# Shaping a nanobody against the toxin YafQ

Target, the bacterial mRNA interferase toxin YafQ: MLALVWSRRFKKDYARCLSQGKDMRTLDTLLSLLMNAKPLPPQYTDHPLKGEWAHYRDAHIEFDWILIYRIDRESKSLLLAALGSHSEIL

Starting nanobody: EVQLVESGGGLVQAGGSLRLSCVASGITFRFLFAAWYRQPPGNERDWVATILDDLLVYADSVKGRFTVSRDNAKNTLYLQMNSLEPEDTATYYCWDFVNNIWGQGTLVTVSS

Folding the sequences together gives this model.
Amino acid sequence: MLALVWSRRFKKDYARCLSQGKDMRTLDTLLSLLMNAKPLPPQYTDHPLKGEWAHYRDAHIEFDWILIYRIDRESKSLLLAALGSHSEIL
Amino acid sequence: EVQLVESGGGLVQAGGSLRLSCVASGITFRFLFAAWYRQPPGNERDWVATILDDLLVYADSVKGRFTVSRDNAKNTLYLQMNSLEPEDTATYYCWDFVNNIWGQGTLVTVSS
Repeated sequence: MLALVWSRRFKKDYARCLSQGKDMRTLDTLLSLLMNAKPLPPQYTDHPLKGEWAHYRDAHIEFDWILIYRIDRESKSLLLAALGSHSEIL
Repeated sequence: EVQLVESGGGLVQAGGSLRLSCVASGITFRFLFAAWYRQPPGNERDWVATILDDLLVYADSVKGRFTVSRDNAKNTLYLQMNSLEPEDTATYYCWDFVNNIWGQGTLVTVSS
């Protein structure tokens, strides 16, 4: 199981998403899959990012609600970098 | 293997208070990213509060009435519930994101 790490931005994003009424159960499901290094089902449309987000991945929790994350294979860690809509993050 | 056990639930009159505990059993444990959820009778599980590092956030329906705290020396996460209302009636669960584990829940019933 991957060690969970999170950025200061993720903490702020998390609070915002909760205040917006997002269904945190769906985020919890995605985090569980990632922490257990399980393949993500296709509905998450998990894909790599480029540019300033190089080495990060985008997984869709719901329509226009995304998790930006990175897995560091050396440290066996899951870094949660950002959470929100595409316009809020990208 | 870590297990979470909630306690402190019970029957309380409207306006009363309860303090729920979530005790982690097993090896040394820290509540770094954890939450309280509740499931009202016949309804889905709803988010109540989260502790994320030093960030505490609450659902609007409980702000000012509920307080989350932790005691890492006792491997315990707390939910202090004040000014309870009948709408707070639910089974309360703690969840630890770091280990991805849920407790079994403790029932809170608030009578008018």

The site on YafQ combines an aromatic patch (Trp6, Phe10, Tyr14) with the nonpolar Leu18 and Leu31 and the charged Lys11, Arg25 and Asp28. All structures and outcomes here are computed predictions, not laboratory measurements.

Every mutation is in the nanobody, and numbering runs sequentially along each chain. Each mutant is made from the reference, the best design so far, and compared with it.

## Mutant 1

What follows from Leu52 to Phe, Asp53 to Glu and Asp54 to Tyr?

They are predicted to diminish binding. Both aspartates formed salt bridges with target Lys11, so removing one charge may hurt, but the mutant has no reliable pose to check.

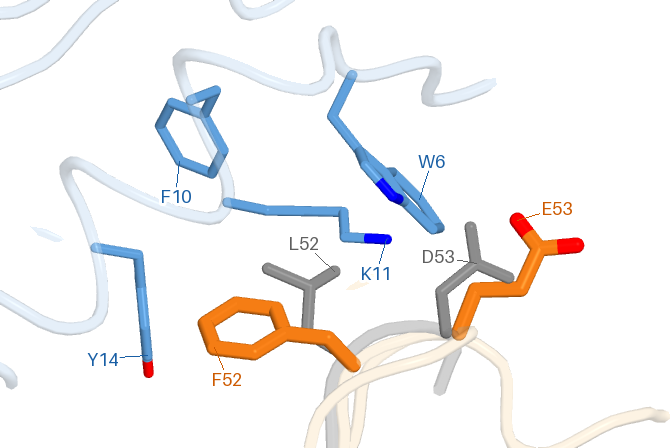
Leu52 to Phe and Asp53 to Glu are overlaid on the earlier pose, with old side chains gray, new ones orange and target Trp6, Phe10, Lys11 and Tyr14 blue. In every panel, a dashed line is a polar contact in that particular model; some don't hold up in repeat predictions, and the text doesn't count them.

## Mutant 2

How do Leu52 to Tyr and Trp95 to Lys fare?

Predicted binding diminishes sharply. Leu52 lay against the target's aromatic patch and Trp95 against target Asp28. Both replacements are more polar, though where they settle is uncertain.

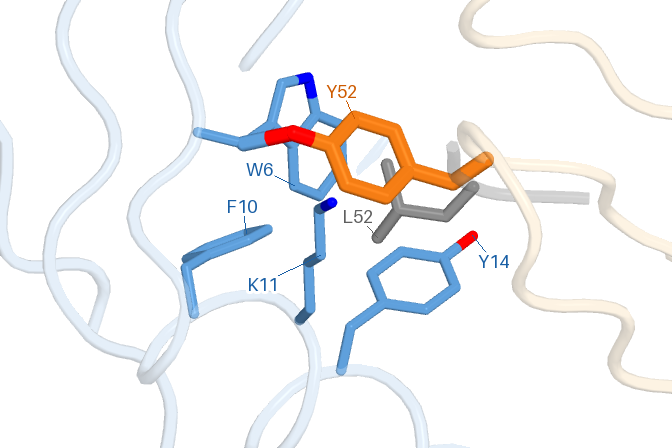
Leu52 to Tyr beside target Trp6, Phe10, Lys11 and Tyr14.

## Mutant 3

What about Thr50 to Ile, Asn99 to Lys and Asn100 to Arg?

This set is predicted to diminish binding, and its placement is unclear. Thr50 hydrogen-bonded to target Tyr14, and Asn100 to target Ser32. Isoleucine lacks threonine's hydroxyl, which is one possible cost.

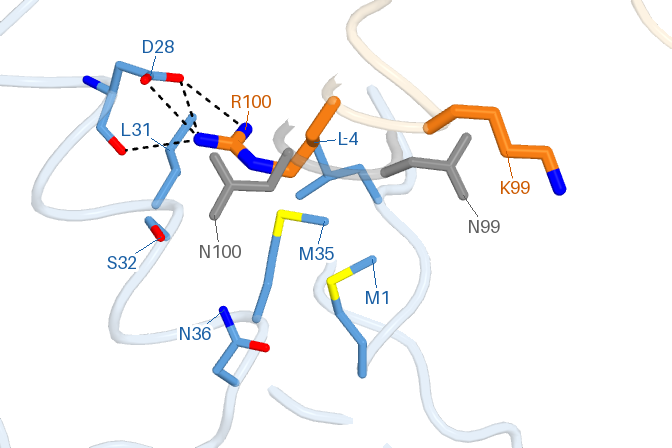
Asn100 to Arg and Asn99 to Lys near target Met1, Ser32 and Met35.

## Mutant 4

What do Leu55 to Asp and Val98 to Thr do?

They are predicted to diminish binding greatly, leaving no dependable pose. Leu55 touched target Lys11, and Val98 target Trp6. Added polarity may disturb this packing, but neither mutation is isolated.

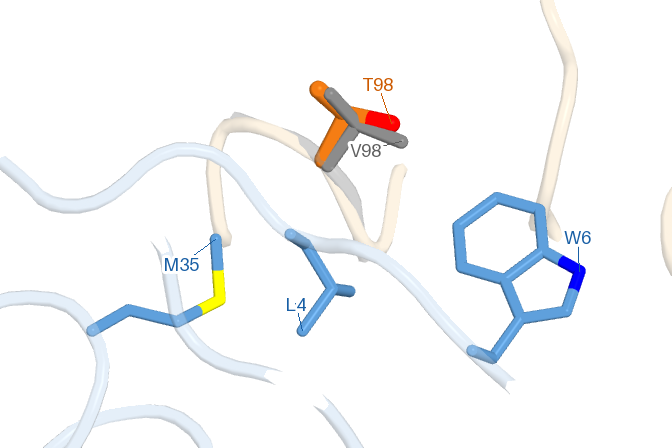
Val98 to Thr, overlaid on the earlier pose, near target Leu4, Trp6 and Met35.

## Mutant 5

Where do Thr50 to Ala, Leu52 to Tyr and Leu55 to Ile lead?

Binding is predicted to diminish. The new contacts are uncertain, but as in mutant 3, the loss of Thr50's hydroxyl beside target Tyr14 may contribute.

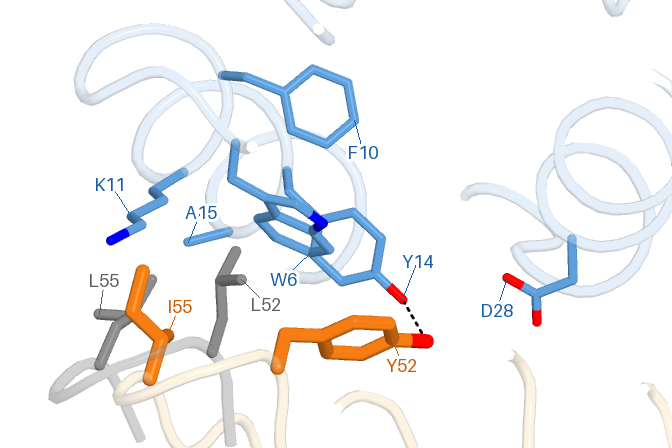
Leu52 to Tyr and Leu55 to Ile near target Trp6, Lys11 and Tyr14.

## Mutant 6

What happens with Leu32 to Ile, Asp53 to Gly and Leu55 to Thr?

The prediction is diminished binding, without a trustworthy pose. Glycine cannot keep Asp53's salt bridge to target Lys11, and the other mutations may alter packing against target Trp6 and Lys11.

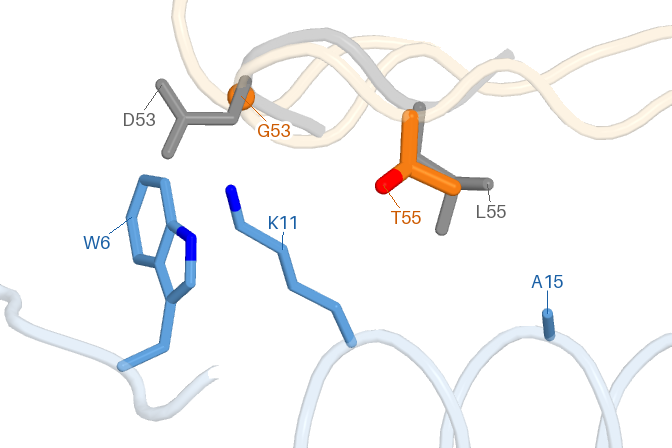
Asp53 to Gly and Leu55 to Thr near target Trp6, Lys11 and Ala15.

## Mutant 7

How does Val57 to Tyr fare?

It is predicted to boost binding. Valine in this CDR2 position only grazed target Ala15 and Leu18, whereas tyrosine rests against both and against target Tyr14. The larger ring probably closes a gap to the helix. Tyr57 joins the reference.

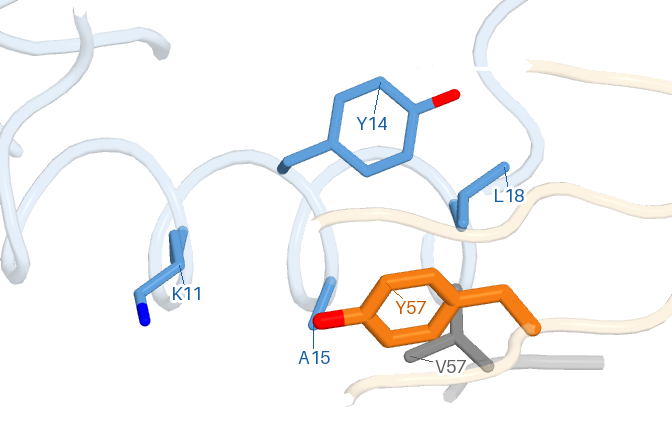
Val57 to Tyr beside target Tyr14, Ala15 and Leu18.

## Mutant 8

What follows from Leu32 to Ile, Tyr57 to Leu and Asn99 to Asp?

Together they are predicted to diminish binding. Ile32 and Leu57 keep their predecessors' partners, but position 99 no longer grazes target Met35, and binder Asn100 loses packing against target Ser32. These small shifts give no clear explanation.

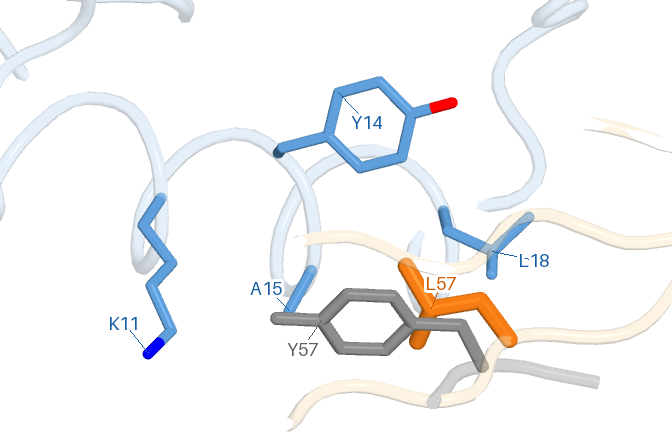
Tyr57 to Leu beside target Tyr14, Ala15 and Leu18.

## Mutant 9

What about Leu52 to Phe with Asn99 to Arg?

Modelled binding diminishes steeply, with no credible pose. Leu52 met target Trp6, Lys11 and Tyr14, while Asn99 skimmed target Met1 and Met35. A positive charge at 99, also present in mutant 3, may suit those methionines poorly.

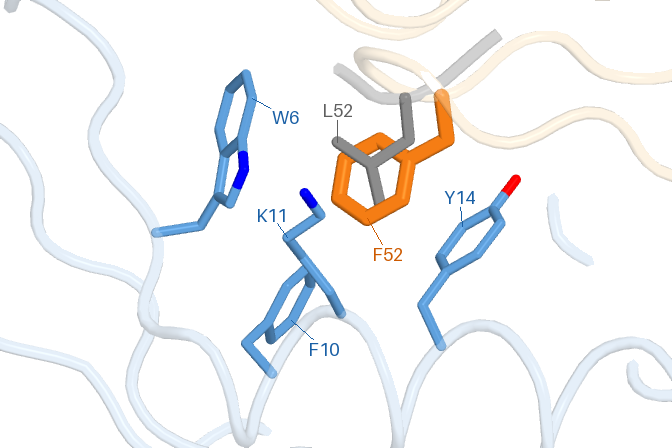
Leu52 to Phe beside target Trp6, Phe10, Lys11 and Tyr14.

## Mutant 10

What do Leu52 to Phe, Leu55 to Asp and Phe97 to Tyr do?

They are predicted to boost binding. Phe52 adds target Phe10 to leucine's contacts, Asp55 gains a salt bridge with target Lys11, and Tyr97 in CDR3 adds a hydrogen bond to target Asp28. Binder Tyr57 loses contact with target Tyr14.

All three mutations enter the reference, though none can take sole credit. Phe52 and Asp55 both appeared in rejected mutants, so a poor combination does not rule out its parts.

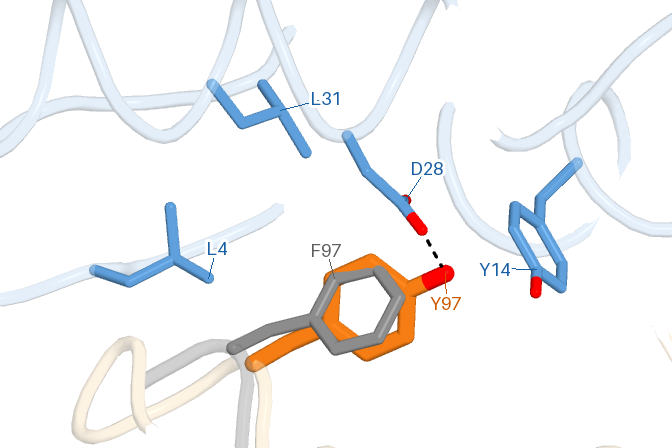
Phe97 to Tyr near target Tyr14, Asp28 and Leu31.

## Mutant 11

How do Phe52 to Leu and Asn100 to Gly compare with the reference?

The pair is predicted to diminish binding. Leu52 misses target Phe10 and Lys11, and binder Phe33 loses target Phe10 and Tyr14. Glycine gives up the hydrogen bond to target Ser32 and scarcely reaches target Met35. Either mutation could matter.

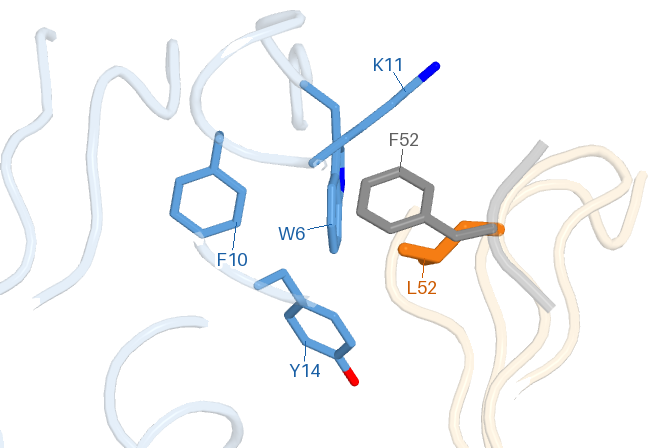
Phe52 to Leu beside target Trp6, Phe10, Lys11 and Tyr14.

## Mutant 12

What happens with Phe33 to Leu, Asp53 to Asn and Asn100 to Tyr?

Binding is predicted to diminish greatly. The mutant removes a CDR1 ring from the target's aromatic patch and a charge from beside target Lys11, while adding bulk near target Ser32. Its uncertain pose leaves the cause open.

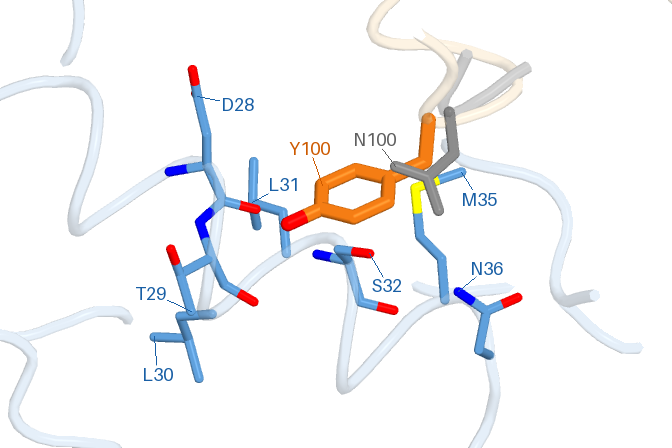
Asn100 to Tyr, overlaid on the earlier pose, near target Ser32, Met35 and Asn36.

## Mutant 13

Where do Phe52 to Leu, Tyr57 to His and Asn100 to Ala lead?

They diminish predicted binding. His57 still meets target Ala15 and Leu18, and Ala100 touches target Ser32 and Met35 without a hydrogen bond. Binder positions 52 and 33 lose the same contacts as in mutant 11, suggesting a shared cause.

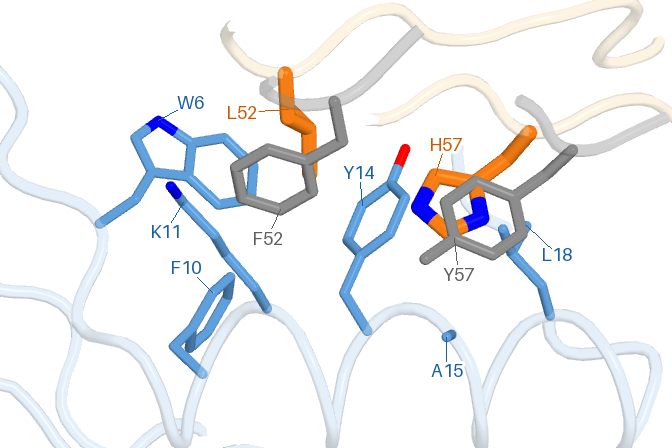
Phe52 to Leu and Tyr57 to His near target Trp6, Phe10, Ala15 and Leu18.

## Mutant 14

What about Phe52 to Leu with Tyr57 to Ser?

Strongly diminished binding is predicted, and the mutant cannot be placed reliably. Shrinking both side chains plausibly removes packing along the target helix from Phe10 to Leu18.

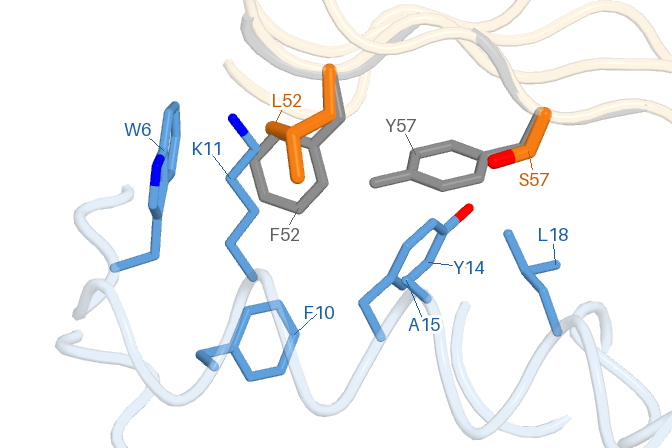
Phe52 to Leu and Tyr57 to Ser, overlaid on the earlier pose, near target Phe10, Tyr14 and Leu18.

## Mutant 15

What follows from Leu32 to Ser and Asn100 to Ala?

They are predicted to boost binding greatly, and both are carried forward. Binder position 32 only brushes target Trp6 before and after. Ala100 drops the hydrogen bond to target Ser32 but stays against target Met35. Binder Tyr37 and Trp95 gain packing against target Arg25 and Asp28, respectively. Smaller side chains may let the nanobody seat better, though their separate effects are unknown.

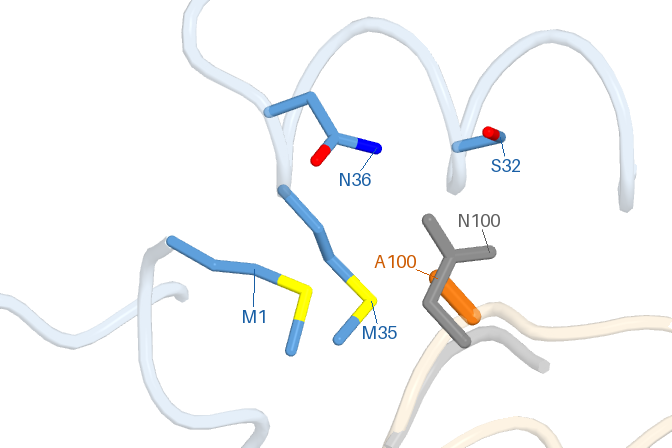
Asn100 to Ala near target Ser32, Met35 and Asn36.

## Mutant 16

What does Tyr97 to Trp do?

It is predicted to diminish binding sharply. Tryptophan reaches target Leu27 but loses tyrosine's hydrogen bonds to target Tyr14 and Asp28. Binder Phe33 also parts from target Phe10, and binder Tyr37 from target Arg25. This spot seems to favor a hydroxyl over extra bulk.

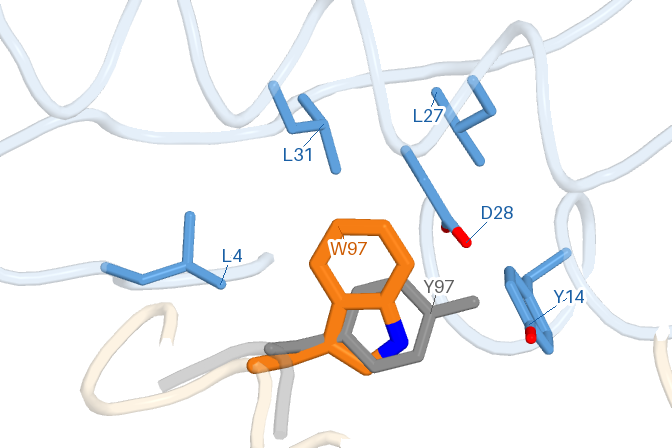
Tyr97 to Trp near target Tyr14, Leu27, Asp28 and Leu31.

## Mutant 17

How does Phe52 to Leu fare alone?

Predicted binding diminishes greatly. Position 52 loses target Phe10 and Lys11, binder Phe33 loses target Phe10 and Tyr14, and binder Asp53 loses packing against target Lys11. This isolates the value of Phe52, whose ring appears to support neighboring contacts as well as its own.

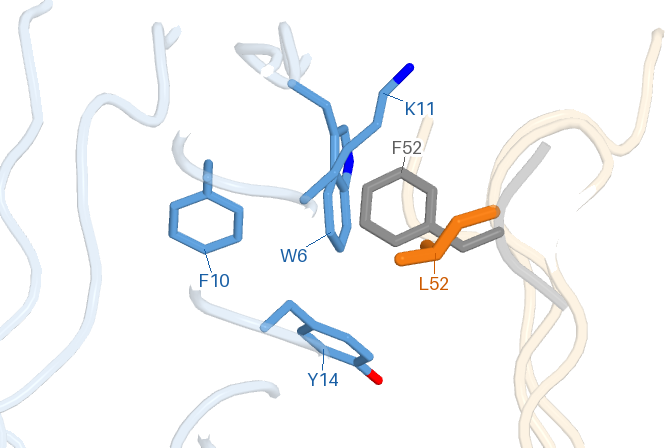
Phe52 to Leu beside target Trp6, Phe10, Lys11 and Tyr14.

## What YafQ wants from a binder

The best design overall is mutant 15: EVQLVESGGGLVQAGGSLRLSCVASGITFRFSFAAWYRQPPGNERDWVATIFDDDLYYADSVKGRFTVSRDNAKNTLYLQMNSLEPEDTATYYCWDYVNAIWGQGTLVTVSS

It carries Ser32, Phe52, Asp55, Tyr57, Tyr97 and Ala100, and is predicted to bind far better than the start, with a confidently modelled interface.

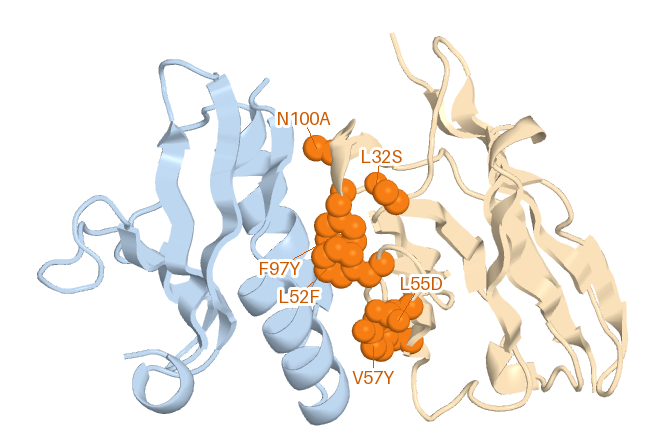
The final complex, with the target pale blue, the binder pale orange and side chains that differ from the start as orange spheres.

The predictions most clearly favor three binder rings: Phe52 on the target's aromatic patch, Tyr57 against target Ala15 and Leu18, and Tyr97 hydrogen-bonding to target Tyr14 and Asp28.

With less direct support, they favor nonpolar Phe33 and Val98 against target Trp6, Thr50's hydroxyl at target Tyr14, acidic Asp53 and Asp55 around target Lys11, and Trp95 at target Asp28. The small binder residues Ser32 and Ala100 are favored as a pair. Framework Tyr37, Glu44 and Trp47, never varied, cover target Leu18, Met24 and Arg25.

The predictions argue against shrinking binder position 52 or enlarging 97 to tryptophan. More tentatively, they discourage smaller residues at 57, charges at 99, and removing the hydroxyl at 50 or the charge at 53.